The target is the ribonuclease VapC from unclassified Gammaproteobacteria.

Target sequence: MSAGFLLDTCAISEPTRTRPDAAVVAWLDQDHTAKQCYISVITVAEIQQGISRLGDVVRAGKLHTWLNNVMLPKFHGRTLDVDMDTAKLWGDMRGQAMRQGRPLTMVDSLLAATARTHGLTVVTRNVRDFETMGVEVFNPWESPR

Starting minibinder: MLTKKEIREKYIFQFTAAYFQAEDTGDKDAALEALLEWFRENEPDISLDDVTEVFRAFYKEMEQ

Predicted structure:
């Protein structure tokens, strides 16, 4: 049984989108002790990259404030670094995939390696992106009815 | 009974979504009304006056 969830960038960013999925936003706010949510430092990097490449300075500023005043404080103590075990697993996963002629994307494989190291379920809209990476995946956009 | 600080922390993504909808549409009143309707439907024990005050404080946080 999973110890919790590791949110990918699309999941944590959903509330900032123009027309966010209401069920996903509500799911993110659920605070159950058995279902804690984590983020990776790589997800922080992806958010910063998205902000830095925006041409809309005003929206970039609002997202920067959101990252620093809302997201990072919310996940204080639940933002996972890339530790040695994760780094080794990540390298092994990518090396094996290269030998098989199916290279893994750097960001998705690192997120998967982080989840595997910590026994976490990856929360994503893009389930197919993780299919071969040996992780449990949950898609809150397709919640049971 | 939740304090205003606890309301902010427990529903932080509801307030995030309302903020960005207000900013993207230019209609802060419509975003607040949608937020209040969500609380009315989903959290009837929480004061709508408290939600309004938390939203206004959240908006002010985002302006800094």
């Amino acid at each position: 049984m999973s110890a919790g969830f590791l949110l990918d960038t699309c999941a944590i960013s959903e509330p900032t989108r123009t027309r966010p999925d209401a069920a996903v936003v509500a799911w993110l706010d659920q605070d159950h002790t058995a279902k804690q949510c984590y983020i990776s430092v790589i997800t922080v990097a992806e958010i910063q990259q998205g902000i830095s490449r925006l041409g809309d300075v005003v929206r970039a500023g609002k997202l920067h404030t959101w990252l620093n005043n809302v997201m990072l404080p919310k996940f204080h103590g639940r933002t996972l670094d890339v530790d040695m075990d994760t780094a080794k697993l990540w390298g092994d996963m990518r090396g094996q995939a290269m030998r098989q002629g199916r290279p893994l994307t750097m960001v998705d494989s690192l997120l998967a390696a982080t989840a595997r190291t910590h026994g976490l379920t990856v929360v994503t809209r893009n389930v197919r992106d993780f299919e071969t990476m040996g992780v449990e995946v949950f898609n809150p956009w397709e919640s049971p009815r | 009974m939740l304090t205003k600080k606890e309301i902010r922390e427990k529903y932080i993504f509801q307030f995030t979504a309302a903020y960005f909808q207000a900013e993207d549409t230019g209609d802060k009143d419509a975003a607040l009304e949608a937020l209040l309707e969500w609380f009315r439907e989903n959290e009837p024990d929480i004061s709508l006056d408290d939600v309004t005050e938390v939203f206004r404080a959240f908006y002010k946080e985002m302006e800094q």

All structures and outcomes here come from computational prediction, and none is measured in the laboratory.

## Trial 1: positions 12, 14 and 17

The binder's first helix receives I12→Y + Q14→L + A17→V. I12 and Q14 form backbone hydrogen bonds with target D29, I12 also lies against target V70 and K74, and A17 against P15. The modelled interaction gets much weaker than that of the parent (the best design so far, initially the starting one). Y12 adds a hydrogen bond to the target V70 backbone and V17 reaches P20 and V25, while binder Y19 loses target K62. The bulkier side chains may shift the helix.

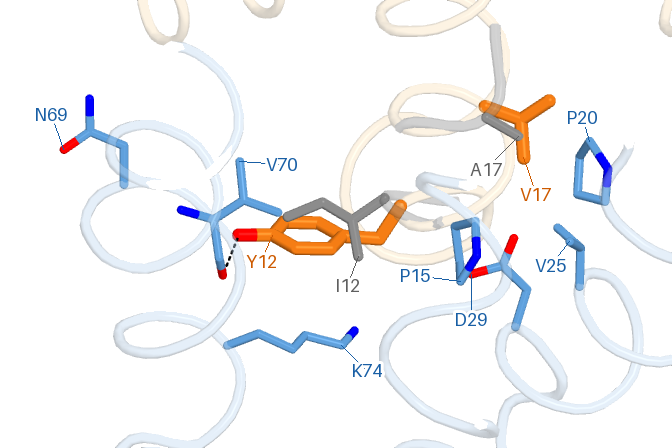
I12→Y and A17→V near target P15, D29 and V70, with old side chains gray, new ones orange and target residues blue. Each close-up shows one of several predicted models, with close polar atoms joined by dashes; the description keeps to bonds found in a majority of the models.

## Trial 2: positions 20, 24 and 62

In F20→E + D24→N + M62→Q, F20 starts against target T16, K62, L63 and W66, D24 pairs with R59, and M62, on the binder's third helix, meets T65 and W66. The set is predicted to be strongly deleterious. No reliable binding mode emerges, plausibly because two hydrophobic side chains turn polar and a salt bridge loses its charge.

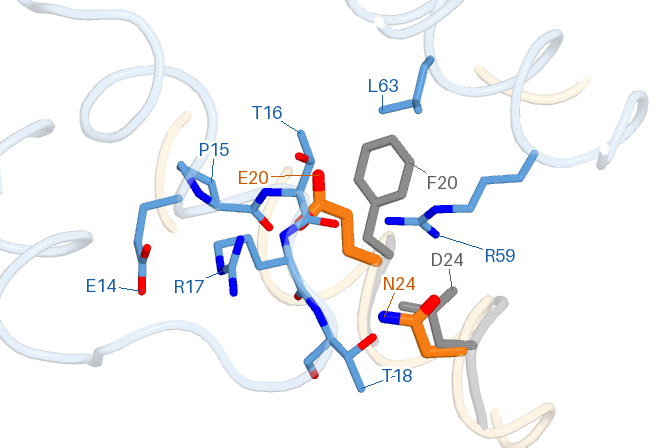
F20→E and D24→N, overlaid on the parent's pose, near target T16, R59 and L63.

## Trial 3: positions 17, 20 and 21

A17→R + F20→W + Q21→T alters residues that respectively touch target P15, occupy the L63/W66 patch, and graze T18 and P20. The modelled interaction weakens. R17 trades target P15 for P20 and V25, W20 gains R59 but loses W66, and T21 makes no lasting contact. Tryptophan may be too large to sit as phenylalanine does.

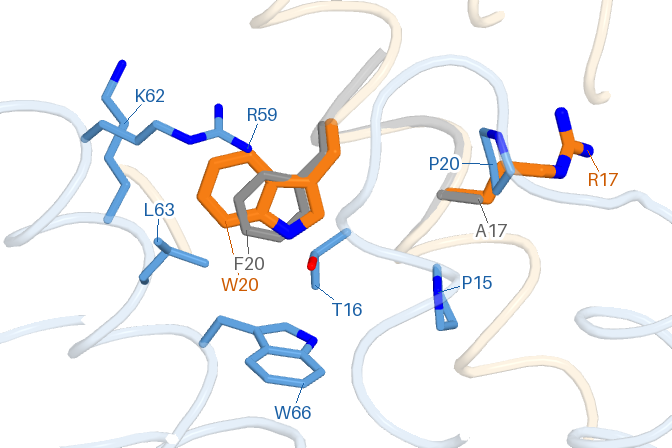
F20→W and A17→R near target P15, P20 and W66.

## Trial 4: positions 11, 20 and 24

Y11→K + F20→L + D24→E combines a residue that only brushes target D29 with the ring on W66 and the partner of R59. The predicted effect is severely deleterious, and the binder's placement becomes uncertain. Although hydrophobicity at 20 and charge at 24 are preserved, ring shape or side-chain length may also matter.

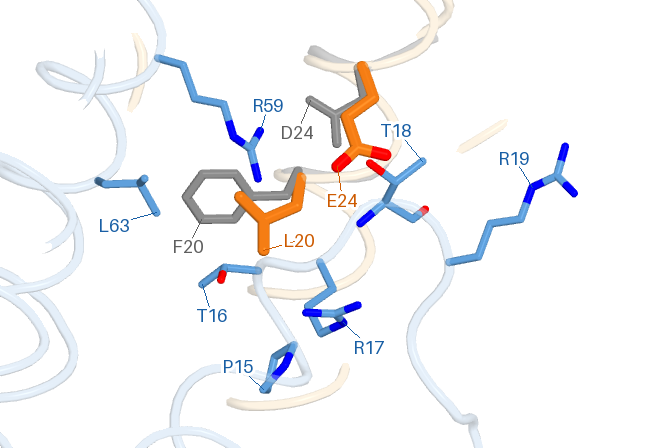
F20→L and D24→E, superposed on the parent's pose, near target T16 and R59.

## Trial 5: positions 13, 20 and 62

Before F13→N + F20→H + M62→F, binder F13 nestles among target I12, P15, L28, D29, K74 and F75, while F20 and M62 share W66. The modelled interaction gets weaker. N13 adds a hydrogen bond to target D29 but leaves I12, K74 and F75, H20 keeps only T16, and F62 adds K62. The salt bridge to target R59 also disappears. New polar contacts probably cannot replace the lost hydrophobic burial.

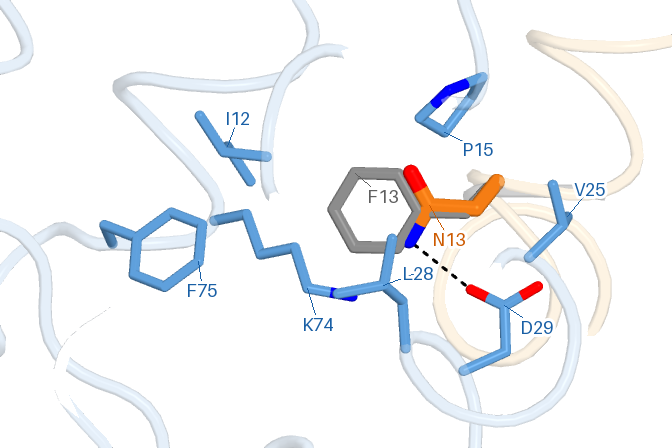
F13→N among target I12, L28, D29 and F75.

## Trial 6: positions 20, 24 and 62

F20→L + D24→N + M62→V replaces two binder residues resting on target W66 and the acid facing R59. Predicted binding falls sharply, with no dependable docking geometry. Smaller side chains may leave W66 poorly covered, and asparagine cannot form the salt bridge.

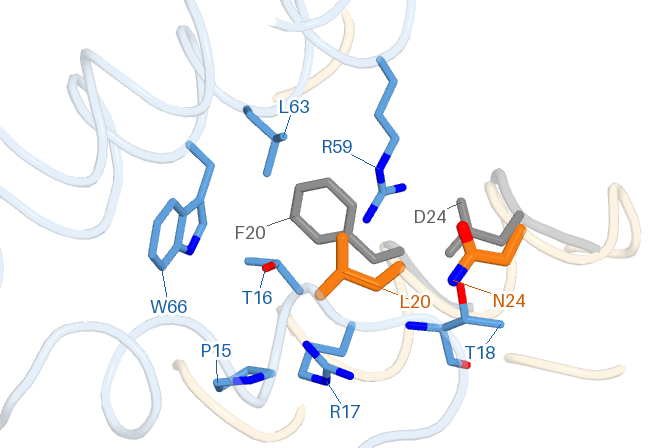
F20→L and D24→N, placed on the parent's pose, near target R59 and W66.

## Trial 7: positions 8, 20 and 24

R8→Y + F20→Y + D24→E changes a marginal neighbour of target N69 and V70, along with the residues facing L63 and R59. The modelled interaction is far weaker, and the complex is too uncertain to assign contacts. A hydroxyl in a hydrophobic patch, or an overlong acid, could be responsible.

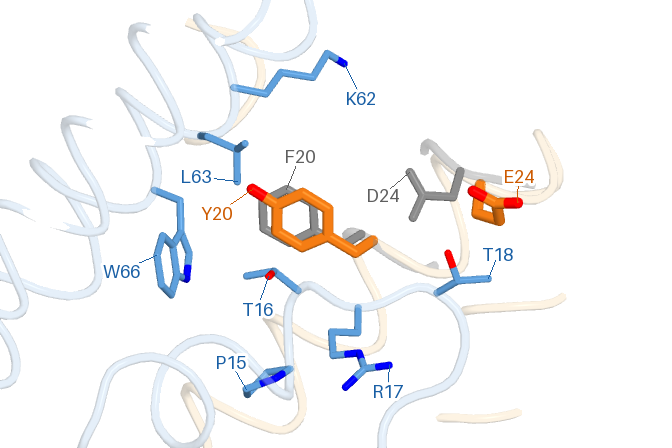
F20→Y and D24→E near target T16, L63 and W66.

## Trial 8: positions 17, 20 and 23

The mutations A17→G + F20→W + E23→T fall on residues touching target P15, the L63/W66 patch and K62, respectively. Together they are predicted to be highly deleterious. No clear arrangement results; glycine and threonine both favor helices less than the residues they replace, which may compound a poor tryptophan fit.

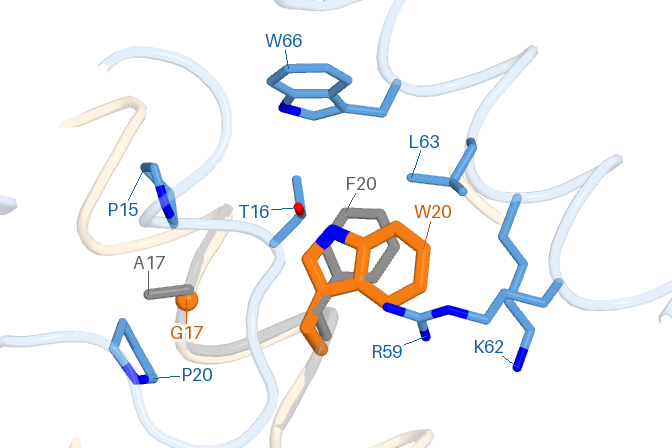
F20→W and A17→G near target P15, L63 and W66.

## Trial 9: positions 13, 14 and 61

F13→K + Q14→E + E61→D affects the ring beside target L28 and F75, a backbone partner of D29, and a residue skimming T65 and N69. The modelled interaction weakens greatly, leaving the binder without a credible position. Lysine likely suits the hydrophobic pocket poorly, and E14 may repel target D29.

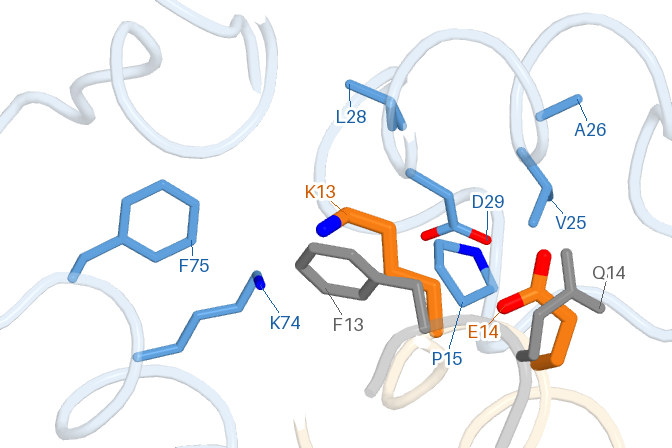
F13→K and Q14→E near target L28, D29 and F75.

## Trial 10: positions 10, 12 and 20

In K10→Y + I12→Y + F20→D, K10 initially grazes target D29, I12 meets D29, V70 and K74, and F20 covers L63 and W66. The prediction is strongly deleterious, and the orientation is unresolved. Burying aspartate is probably costly, although Y12 also appeared in the much weaker model of trial 1.

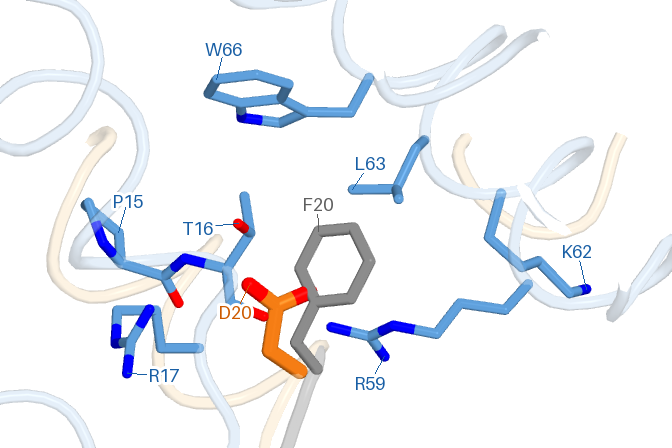
F20→D, mapped onto the parent's pose, near target L63 and W66.

## Trial 11: positions 9, 13 and 21

E9→M + F13→Y + Q21→E involves the ring in the target's L28/F75 pocket and two peripheral residues, E9 near target K74 and Q21 near T18 and P20. The modelled interaction gets much weaker. M9 remains marginal, E21 has no stable partner, and Y13 loses only target F75. The pocket may tolerate a hydroxyl poorly, but these small contact changes do not explain so large a drop.

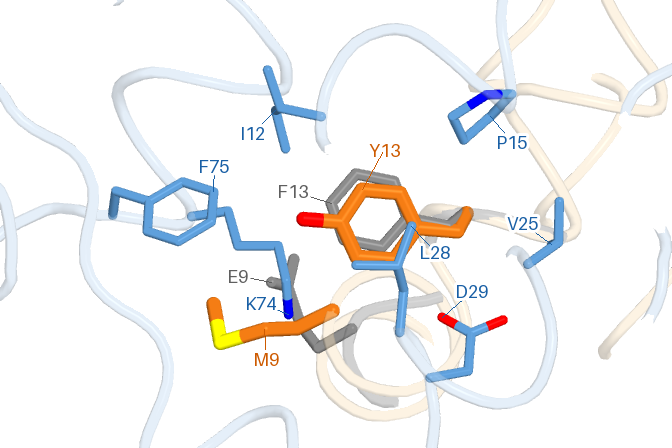
F13→Y and E9→M near target L28, K74 and F75.

## Trial 12: positions 14, 19 and 20

Q14→G + Y19→F + F20→Y modifies residues contacting target D29, K62 and the L63/W66 patch, respectively. This is predicted to be deleterious. G14 and F19 keep their partners, and Y20 hydrogen-bonds to the target K62 backbone, but both Y20 and binder T16 lose target W66. That loss may outweigh a new salt bridge from binder K10 to target D31.

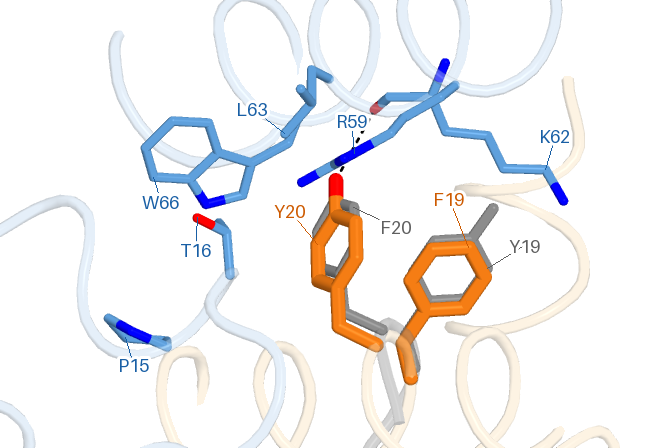
F20→Y and Y19→F near target K62, L63 and W66.

## Trial 13: positions 12, 24 and 58

Ahead of I12→S + D24→H + F58→Y, binder I12 and third-helix F58 both touch target V70, and D24 pairs with R59. Predicted binding deteriorates badly, and no trustworthy complex forms. Added polarity around V70 and loss of the acid are both plausible causes.

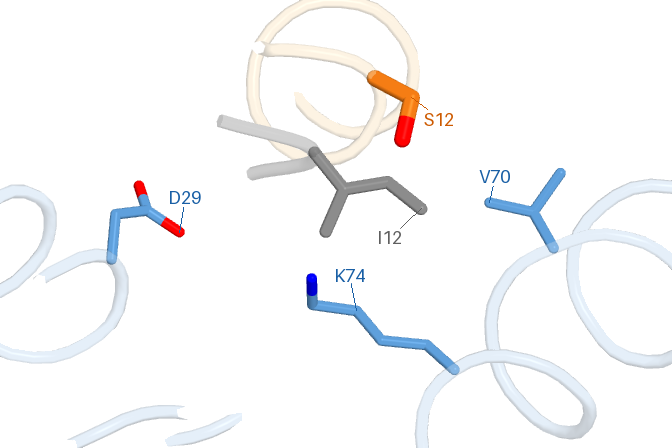
I12→S near target D29, V70 and K74.

## Trial 14: positions 9, 23 and 61

E9→Y + E23→F + E61→R removes acids from the binder: E9 brushes target K74, E23 lies against K62, and E61 skims T65 and N69. The combination is predicted to be neutral, so the parent stays. Y9 gains packing and a backbone hydrogen bond with target K74, F23 spreads over V58, R59 and K62, and R61 remains peripheral. These positions seem permissive, though the extra contacts bring no evident gain.

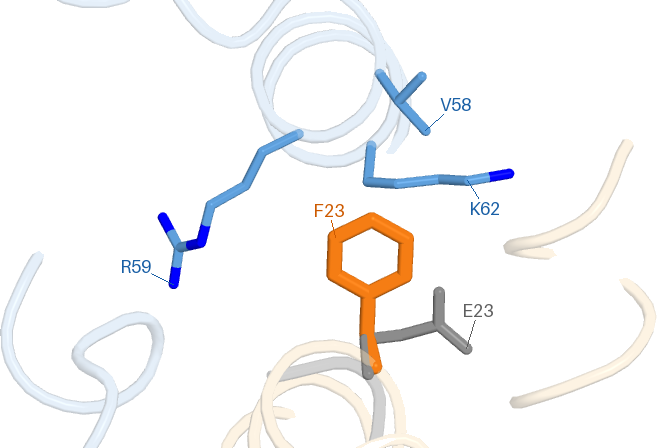
E23→F near target V58, R59 and K62.

## Trial 15: positions 11, 12 and 21

With Y11→F + I12→V + Q21→E, the outgoing Y11 grazes target D29, I12 meets D29, V70 and K74, and Q21 brushes T18 and P20. The modelled interaction gets stronger, and all three mutations pass into the new parent. V12 keeps target D29 and K74 but releases V70, F11 stays marginal, and E21 has no regular contact. The contacts do not explain the gain, although valine may seat the helix more comfortably. E21's presence here makes it a less likely cause of the drop in trial 11.

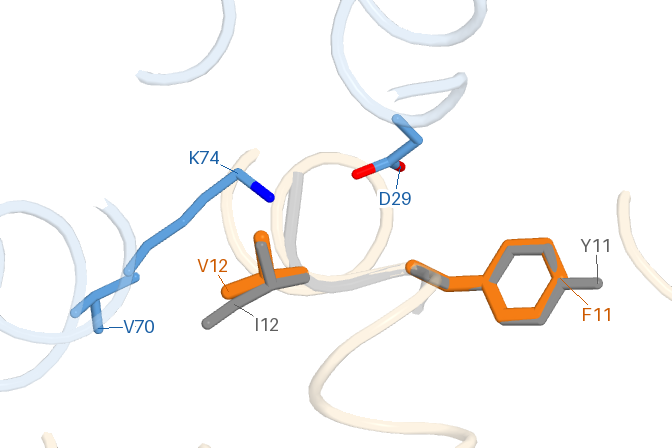
I12→V and Y11→F near target D29, V70 and K74.

## Trial 16: positions 8, 23 and 45

R8→Y + E23→L + D45→G is applied to this parent, in which R8 skims target N69 and V70, E23 forms a salt bridge with K62, and the loop residue D45 lies off the interface. The set is predicted to be beneficial and is carried forward. L23 rests on target R59 and K62, while Y8 and G45 still contribute little contact. Binder E61 now hydrogen-bonds to target N69, and binder M62 reaches target K62. Leucine may suit the aliphatic stems of the basic residues, though its effect is not isolated. Tolerance of Y8 also points toward positions 20 and 24 in trial 7.

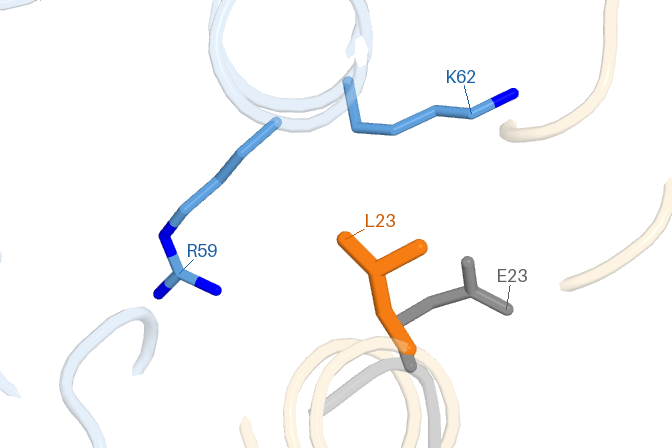
E23→L beside target R59 and K62.

## Trial 17: positions 10, 14 and 19

K10→N + Q14→I + Y19→M replaces a slight contact with target D29, a backbone partner of D29, and a ring against K62. The modelled interaction gets far weaker, so the parent is retained. N10 reaches target H32 and I14 adds V25, but M19 leaves K62, and binder E63 swaps its salt bridge with that lysine for a backbone hydrogen bond. Poorer engagement of target K62 may be the cost.

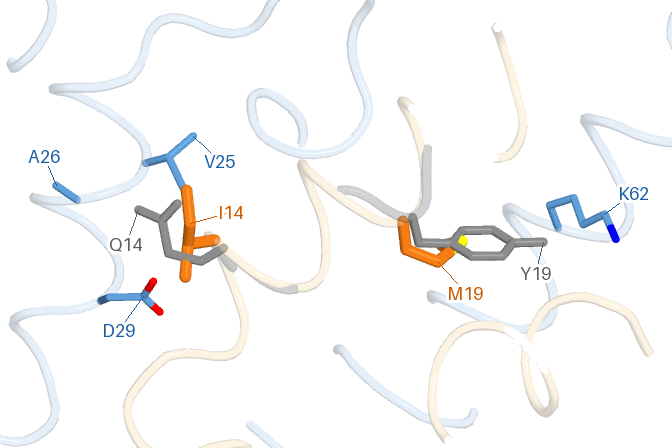
Q14→I and Y19→M near target V25, D29 and K62.

## What the predictions favor

The best design is that of trial 16, carrying R8→Y + Y11→F + I12→V + Q21→E + E23→L + D45→G: MLTKKEIYEKFVFQFTAAYFEALDTGDKDAALEALLEWFRENEPGISLDDVTEVFRAFYKEMEQ

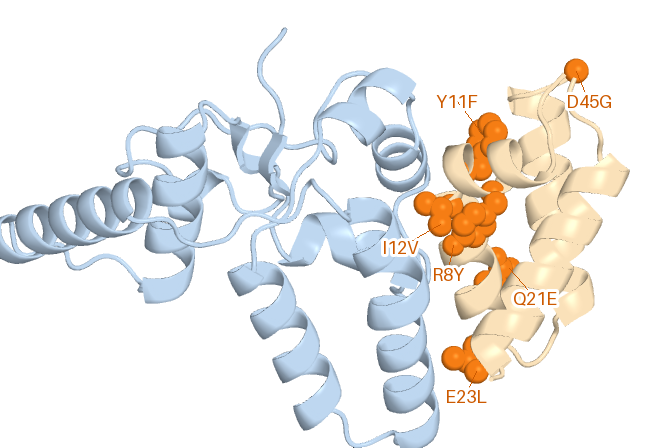
The final complex, with the target pale blue, the binder pale orange and side chains that differ from the start as orange spheres.

The predictions favor a first helix presenting F13 to the target's I12/P15/L28 pocket and F20 to its L63/W66 patch, with D24 paired to target R59. Every variant replacing one of these binder residues has a weaker modelled interaction, even with a conservative substitute, although other mutations always accompany the change.

Around them, the best model has binder residues 12–14 in backbone hydrogen bonds with target D29, a compact hydrophobic residue at 12, and binder T16 on target W66. An aromatic at 19 and leucine at 23 flank target K62. From the third helix, hydrophobic F58 and M62 cover target V70 and W66, while acidic E61 and E63 engage target N69 and K62.

The predictions argue against polar or resized side chains at binder positions 13 and 20, altering the aspartate at 24, and tyrosine or serine at 12. They leave more freedom at peripheral positions such as 8, 21 and 23, but added contacts alone do not ensure stronger predicted binding.